# Fitting a nanobody to a helical face of a KEOPS subunit

A surface that mixes greasy and charged side chains asks two things of a binder: cover the hydrocarbon, and offer partners to the polar groups that lose their water. Here that surface is a largely helical face of a KEOPS complex subunit from Methanobrevibacter, and the binder is a nanobody.

Target sequence: MKIKGKIYLDYKNAESAKLVHDSLEIDNENYLQSELKENKIIYEINNEKLGTFLSTVDDLIASEIVVEKIIEHTDKEKVLYK

Starting nanobody: QVQLQESGGGLVQPGGSLRLSCAASGSVSSINLMGWYRQAPGKQRELVAAISSLGSTLYADSVKGRFTISRDNAKNTVYLQMNSLKPEDTAVYYCTAFSRRYIQQYWGQGTQVTVSS

Backbone model:
């Protein structure tokens, strides 16, 4: 079985996209392919086993969520929860 | 588990300079991102600067050209060089770090920076 997935992430500017990409890239090198293009990151994940594919995607997305939270400038909690 | 210790805060006159340091200890084998936040009295905590393990950086617009973030990966230490300080830079500065191994963000206790005549 061969499983292929692509994840497209858009950021507000190229500086933010580069920081997210570089923060995650060293741990991604053996598990997925990445492309940084201006304010966009494209991740390609290929695997022969569904379980490994899903865990790779889950780890990537969970890590991205934390990094994105760190680079956020605004207090969205006050705005979003009212 | 990661512990962060800030140092270098203090009182400085407008136009002066300070250098903050933050050393990480504990389970530091993979710290992917380090950075600085600040919180002034009555204001929300805001990002000041961040740096990845590969050296890419991000700055808040209010500090670009005045502040420089750098890191020493061998020492797991991040620095913030603050030049041309203004009274509006007065805040508690917090170090933060992200480890992908644990998928967790860590915080220091904060160091006070006061810019006043």
């Amino acid at each position: 079985m061969k499983i292929k997935g692509k994840i497209y992430l858009d950021y507000k500017n190229a500086e933010s996209a580069k920081l997210v990409h570089d923060s995650l890239e060293i741990d991604n090198e053996n598990y997925l392919q990445s492309e940084l293009k201006e304010n966009k990151i494209i991740y390609e994940i290929n695997n022969e086993k569904l379980g490994t594919f899903l865990s790779t995607v889950d780890d990537l997305i969970a890590s991205e969520i934390v990094v994105e939270k760190i680079i956020e400038h605004t207090d969205k909690e006050k705005v979003l929860y009212k | 588990q990661v512990q962060l210790q800030e140092s270098g805060g203090g009182l400085v006159q407008p136009g002066g300079s300070l250098r903050l340091s933050c050393a990480a200890s504990g389970s530091v084998s993979s710290i992917n991102l380090m950075g600085w936040y600040r919180q002034a009295p009555g204001k929300q905590r805001e990002l000041v600067a961040a740096i990845s393990s590969l050296g890419s950086t991000l700055y808040a617009d209010s500090v670009k050209g005045r502040f420089t973030i750098s890191r020493d990966n061998a020492k797991n230490t991040v620095y913030l060089q603050m030049n041309s300080l203004k009274p509006e830079d007065t805040a508690v500065y917090y170090c933060t770090a992200f480890s992908r191994r644990y998928i967790q963000q860590y915080w220091g206790q904060g160091t006070q920076v006061t810019v006043s005549s």

All structures and binding changes here are computational predictions, not observations. Numbering runs sequentially along each chain, with no antibody scheme. Each round makes one mutation in the incumbent, the best nanobody so far.

## Around the helical face

Problem 1. Leu33, in CDR1, rests against target Leu19 and Ile70. Is Leu33→Phe an upgrade or a downgrade?

Solution. A large predicted downgrade. The ring reaches target Ser23, Val67 and Ile70 but leaves Leu19, and nanobody Tyr37 loses its hydrogen bond to the target's Lys69 backbone. The extra bulk probably disturbs the surrounding fit.

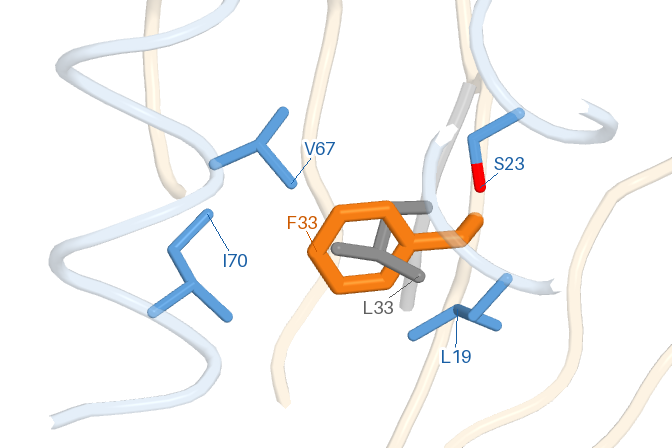
Leu33→Phe, old side chain gray and new orange, with target Leu19, Ser23, Val67 and Ile70 in blue. In every panel, a dashed line is a polar contact in that particular model; the description keeps to bonds found in a majority of the models.

Problem 2. Gln105, in CDR3, lies against target Ile70. Is Gln105→Met worth synthesizing for tighter binding?

Solution. No, it is predicted to bind worse. Methionine keeps Ile70 and adds target Lys69, so the contacts alone do not explain the loss.

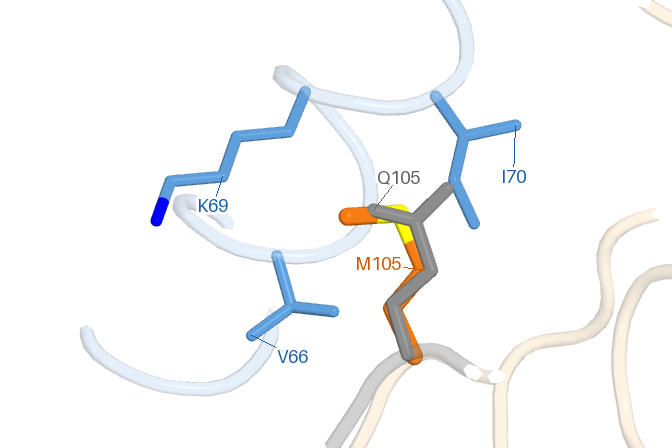
Gln105→Met near target Val66, Lys69 and Ile70.

Problem 3. Leu54, in CDR2, leans on target Asp22. Is Leu54→Phe positive, negative or null for affinity?

Solution. Negative, the model predicts. The ring touches target Asp22 and Glu25, carboxylates that it may shield from water without offering a hydrogen bond.

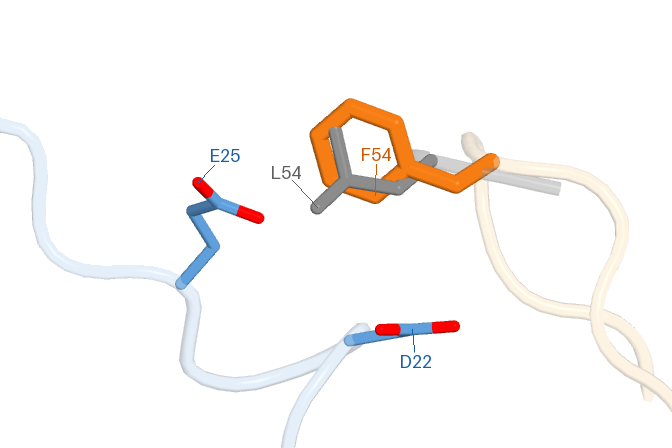
Leu54→Phe beside target Asp22 and Glu25.

Problem 4. Arg100, in CDR3, contacts target Leu24 and Ser63, hydrogen-bonding to the former's backbone and to the latter. Does Arg100→Ser upgrade or downgrade binding?

Solution. Neither; the prediction is a sideways move. Serine makes no lasting target contact, so arginine's bonds may only just repay the cost of dehydrating and ordering it. Arg100 stays.

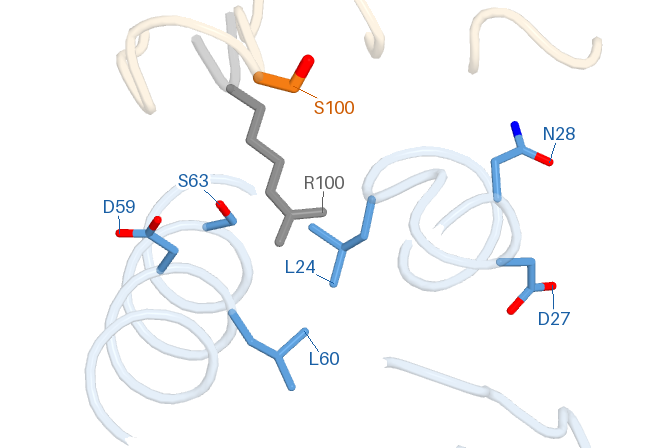
Arg100→Ser near target Leu24, Asp59 and Ser63.

## CDR2 along the Leu19 and Asp22 helix

Problem 5. Ala50, in CDR2, only grazes target Leu19. Is Ala50→Val worth making?

Solution. Yes, tighter binding is predicted, and this becomes the incumbent. Valine settles against Leu19, probably filling space that alanine leaves empty. Nanobody Leu58 also trades target Glu15 and Ile71 for Ser16, and Tyr37 loses its bond to the Lys69 backbone.

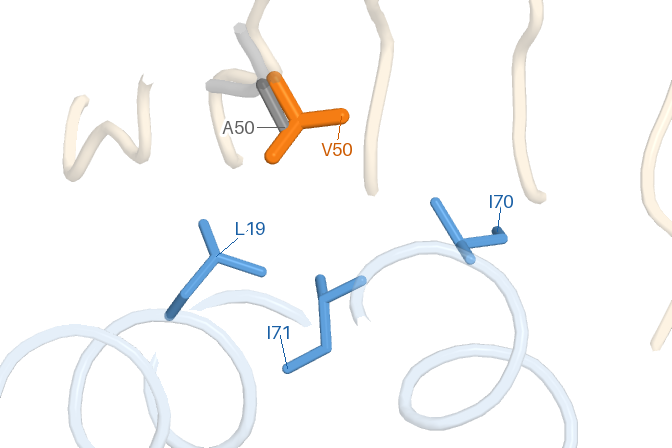
Ala50→Val with target Leu19, Ile70 and Ile71.

Problem 6. Ser53, in CDR2, brushes target Asp22 and Ile26. How does Ser53→Val rate for affinity?

Solution. Positive, by prediction, so it joins Val50 in the incumbent. Valine only skims target Asp22, Ser23 and Ile26, while nanobody Leu58 regains target Glu15. These light contacts explain little; the branched side chain may steady the loop.

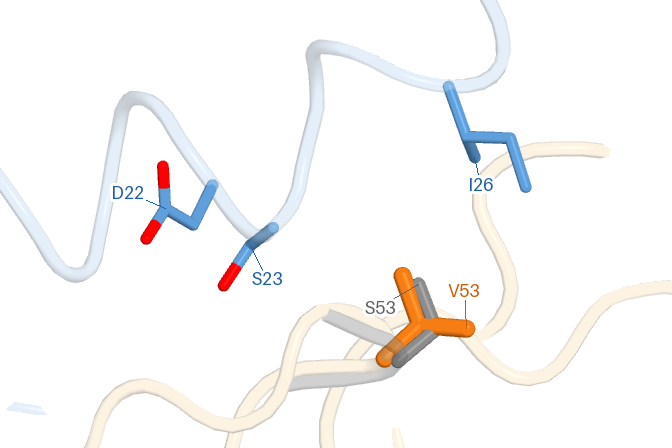
Ser53→Val near target Asp22, Ser23 and Ile26.

Problem 7. Ser56, in CDR2, contacts target Lys18 and Asp22 and hydrogen-bonds to the aspartate. Is Ser56→Gly a step up or down?

Solution. A long step down in predicted binding. Glycine retains just a glancing touch on target Leu19. Losing the hydroxyl likely deprives Asp22 of a partner, and the loop may loosen too.

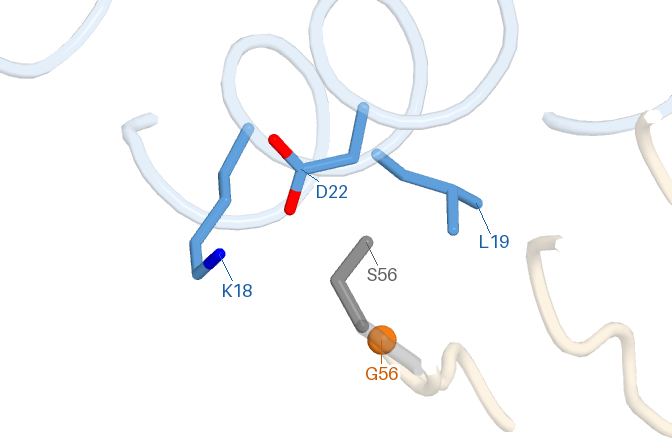
Ser56→Gly with target Lys18, Leu19 and Asp22.

Problem 8. Leu58, in CDR2, covers target Glu15, Ser16 and Leu19. Does Leu58→Ile merit synthesis?

Solution. Probably not; predicted binding looks unchanged, and leucine stays. Isoleucine exchanges Ser16 for target Ile71, while nanobody Lys64 loses its salt bridge to Glu15. Gains and losses may cancel.

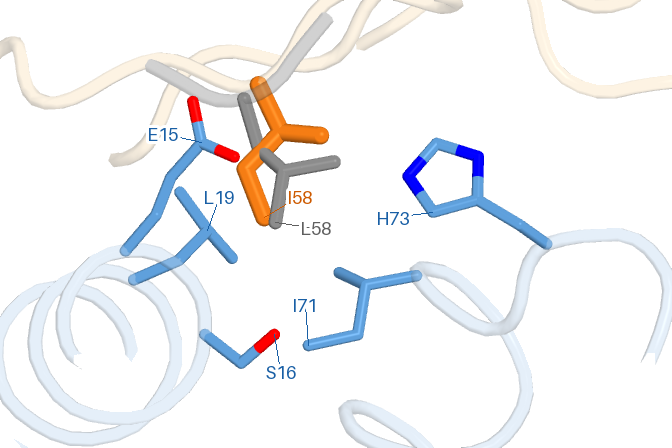
Leu58→Ile among target Glu15, Ser16, Leu19 and Ile71.

## The hydrophobic patch and its flanks

Problem 9. Phe98, in CDR3, sits against target Ser63, Val66, Val67 and Ile70. Is Phe98→Tyr positive, negative or null?

Solution. Negative for predicted affinity. Tyrosine keeps the hydrophobic partners but loses Ser63, and nanobody Ile103 leaves target Ala62. The added hydroxyl finds no hydrogen bond on the target and probably suits this greasy patch poorly.

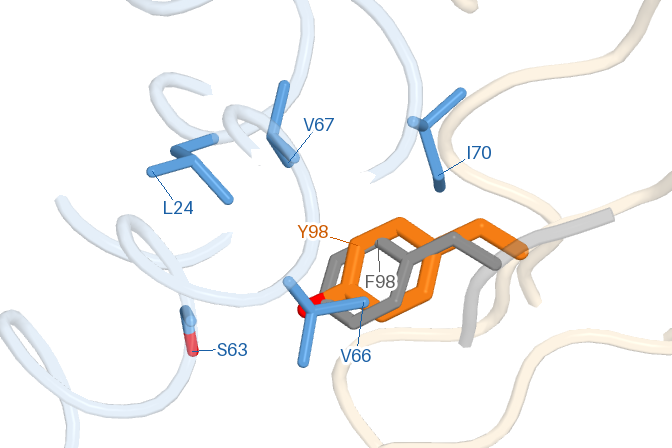
Phe98→Tyr against target Ser63, Val66, Val67 and Ile70.

Problem 10. Nanobody Leu54 still touches target Asp22. Is Leu54→Tyr an upgrade or a downgrade?

Solution. Neither, in the model, so leucine remains. Tyrosine contacts target Asp22, Glu25 and Ile26 and hydrogen-bonds to the Ile26 backbone. That bond may offset the penalty seen with phenylalanine, although the incumbent has changed since then.

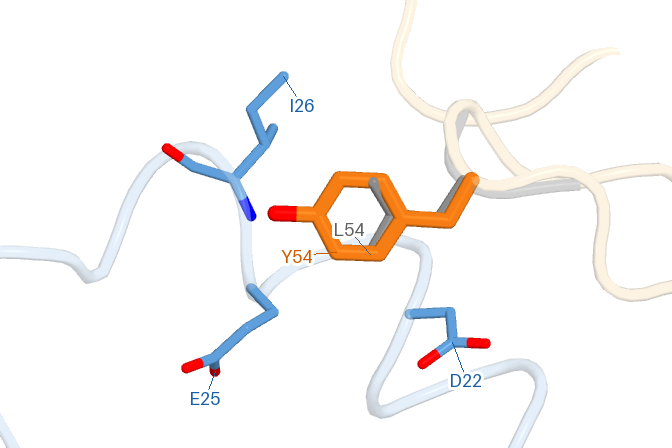
Leu54→Tyr beside target Asp22, Glu25 and Ile26.

Problem 11. In this incumbent, Arg100 contacts target Leu24, Asp27 and Ser63, hydrogen-bonds to Asn28, Ser63 and the Leu24 backbone, and forms a salt bridge with Asp59. Is Arg100→Tyr worth synthesizing?

Solution. No, it is predicted to bind far worse. Tyrosine occupies much the same site, but of those polar links it keeps only Asn28. Covering polar groups without satisfying them may cost more than leaving them in water, as serine presumably does.

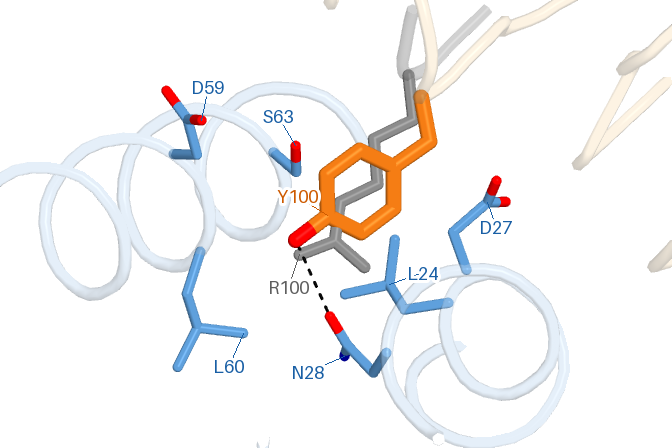
Arg100→Tyr among target Leu24, Asp27, Asn28, Asp59 and Ser63.

Problem 12. Tyr59, in CDR2, makes only faint contact with target Glu15 and His73. How does Tyr59→Ala rate?

Solution. Null, the model suggests. Alanine has no persistent target contact, so the ring seems to contribute little at the interface. The incumbent keeps Tyr59.

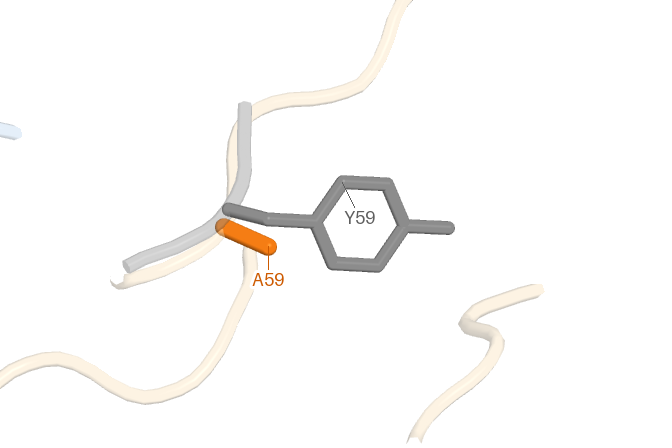
Tyr59→Ala, with no target residue near enough to draw.

Problem 13. Gln104, in CDR3, has no stable contact with the target. Does Gln104→Arg move binding up or down?

Solution. Sideways, by prediction. Arginine finds no steady partner either, and its charge probably stays in solvent. The mutation is not kept.

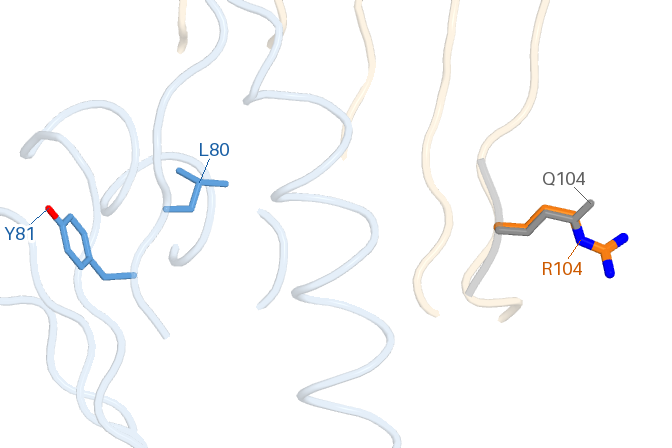
Gln104→Arg with target Leu80 and Tyr81.

## The acidic edge from Asp22 to Asp27

Problem 14. Nanobody Arg100 links target Leu24, Asp27, Asn28, Asp59 and Ser63. Is Arg100→Pro worth making?

Solution. No, weaker binding is expected. Proline touches only Asp27, and the distant salt bridge between nanobody Lys64 and target Glu15 disappears. Since serine also gives up arginine's bonds at no apparent cost, proline's backbone constraint may be the trouble.

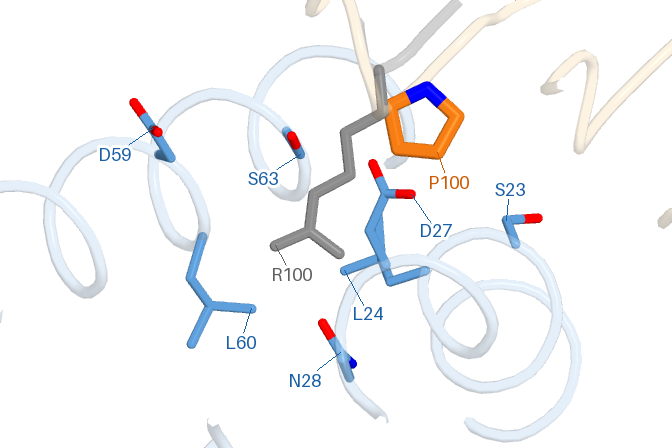
Arg100→Pro near target Leu24, Asp27, Asp59 and Ser63.

Problem 15. Ser52, in CDR2, nestles against target Asp22 and Ser23. Is Ser52→His positive, negative or null?

Solution. Strongly negative for predicted affinity. Histidine keeps both contacts and adds a hydrogen bond to the Asp22 backbone. However, nanobody Val50 loses target Leu19, Leu54 loses Asp22, and Asn32 loses its bond to Asp27. The ring likely wedges the surfaces apart.

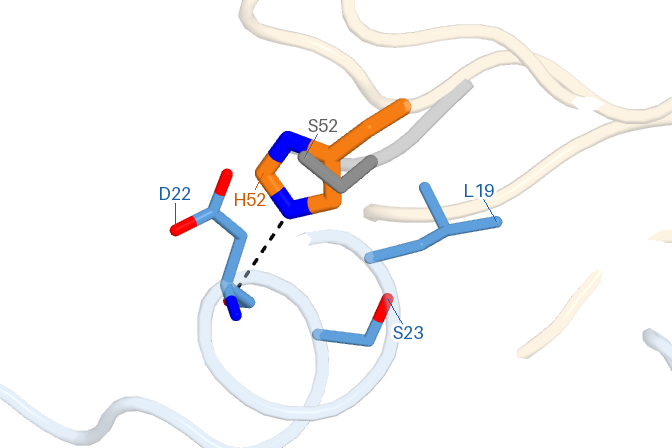
Ser52→His with target Leu19, Asp22 and Ser23.

Problem 16. Nanobody Arg100 pairs with target Asp59 and hydrogen-bonds to Leu24, Asn28 and Ser63. Is Arg100→Lys an upgrade or a downgrade?

Solution. A predicted downgrade. Lysine lies along target Leu24, Asp27 and Ser63 but makes none of those polar links. Charge alone seems insufficient: a long side chain here apparently needs arginine's spread of hydrogen-bond donors to earn its place.

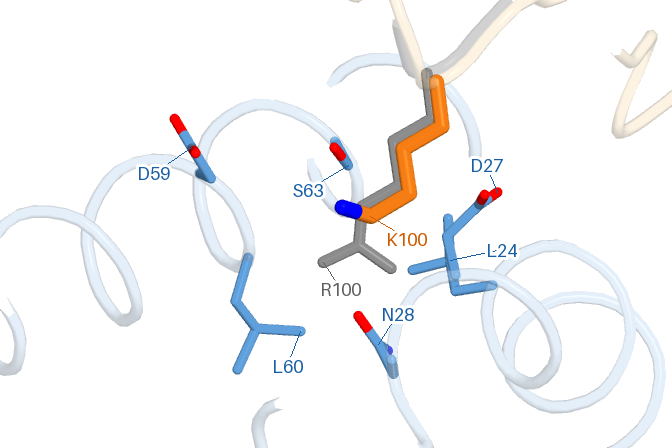
Arg100→Lys among target Leu24, Asp27, Asn28, Asp59 and Ser63.

Problem 17. Nanobody Ser56 touches target Lys18 and hydrogen-bonds to Asp22. Does Ser56→Pro deserve synthesis?

Solution. No, the model expects weaker binding. Proline contacts target Lys18, Leu19 and Asp22, and nanobody Ser52 gains bonds to the Asp22 and Ser23 backbone. Like glycine, though, proline cannot donate to Asp22; its retained packing may explain the smaller loss.

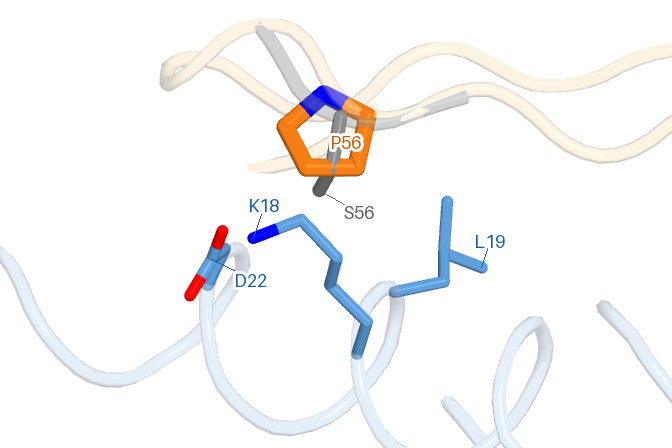
Ser56→Pro against target Lys18, Leu19 and Asp22.

Problem 18. Ser30, in CDR1, just grazes target Asp27. How does Ser30→Thr rate for affinity?

Solution. Null, as computed, and serine stays. Threonine brushes target Ile26 instead, probably too lightly for its extra methyl group to matter.

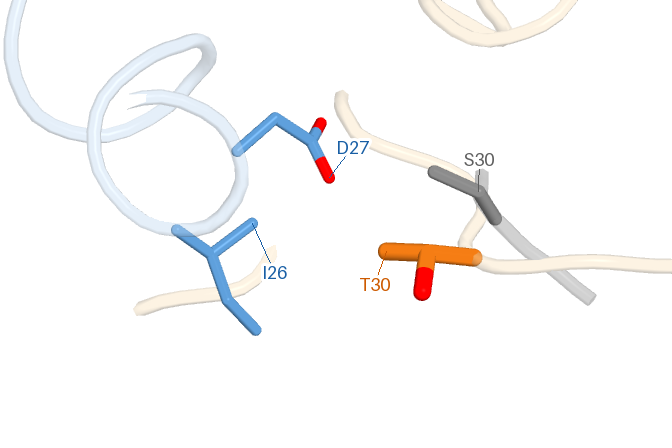
Ser30→Thr near target Ile26 and Asp27.

## What this target wants

The best design carries Ala50→Val and Ser53→Val. It is predicted to bind better than the starting nanobody, and its interface is modelled with confidence.

Final nanobody: QVQLQESGGGLVQPGGSLRLSCAASGSVSSINLMGWYRQAPGKQRELVAVISVLGSTLYADSVKGRFTISRDNAKNTVYLQMNSLKPEDTAVYYCTAFSRRYIQQYWGQGTQVTVSS

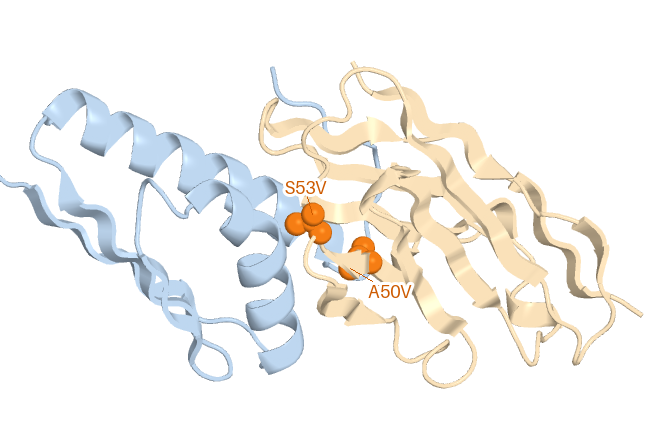
The final complex, with the target pale blue, the nanobody pale orange, and Val50 and Val53 as orange spheres.

The predictions favor closely fitted hydrophobic side chains over target Leu19, Val66, Val67 and Ile70: leucine at nanobody position 33, valine at 50, phenylalanine at 98, and leucine or isoleucine at 58. Framework Tyr37 and Leu47, never varied, extend that cover over target Ile70 and Ile71. Valine is also preferred to serine at 53, despite its light contact.

Around target Asp22, the model favors small serines at 52 and 56, the latter supplying a hydrogen bond. At 100, arginine satisfies the polar cluster around target Asp59, though serine does about as well in the starting design. Peripheral positions 30, 59 and 104 tolerate the mutations tried without benefit.

The predictions argue against rings at 33 and 52, phenylalanine at 54, glycine or proline at 56, tyrosine at 98, methionine at 105, and tyrosine, proline or lysine at 100. On this surface, an added contact seems to help only when it leaves the neighboring fit sound and polar groups with partners.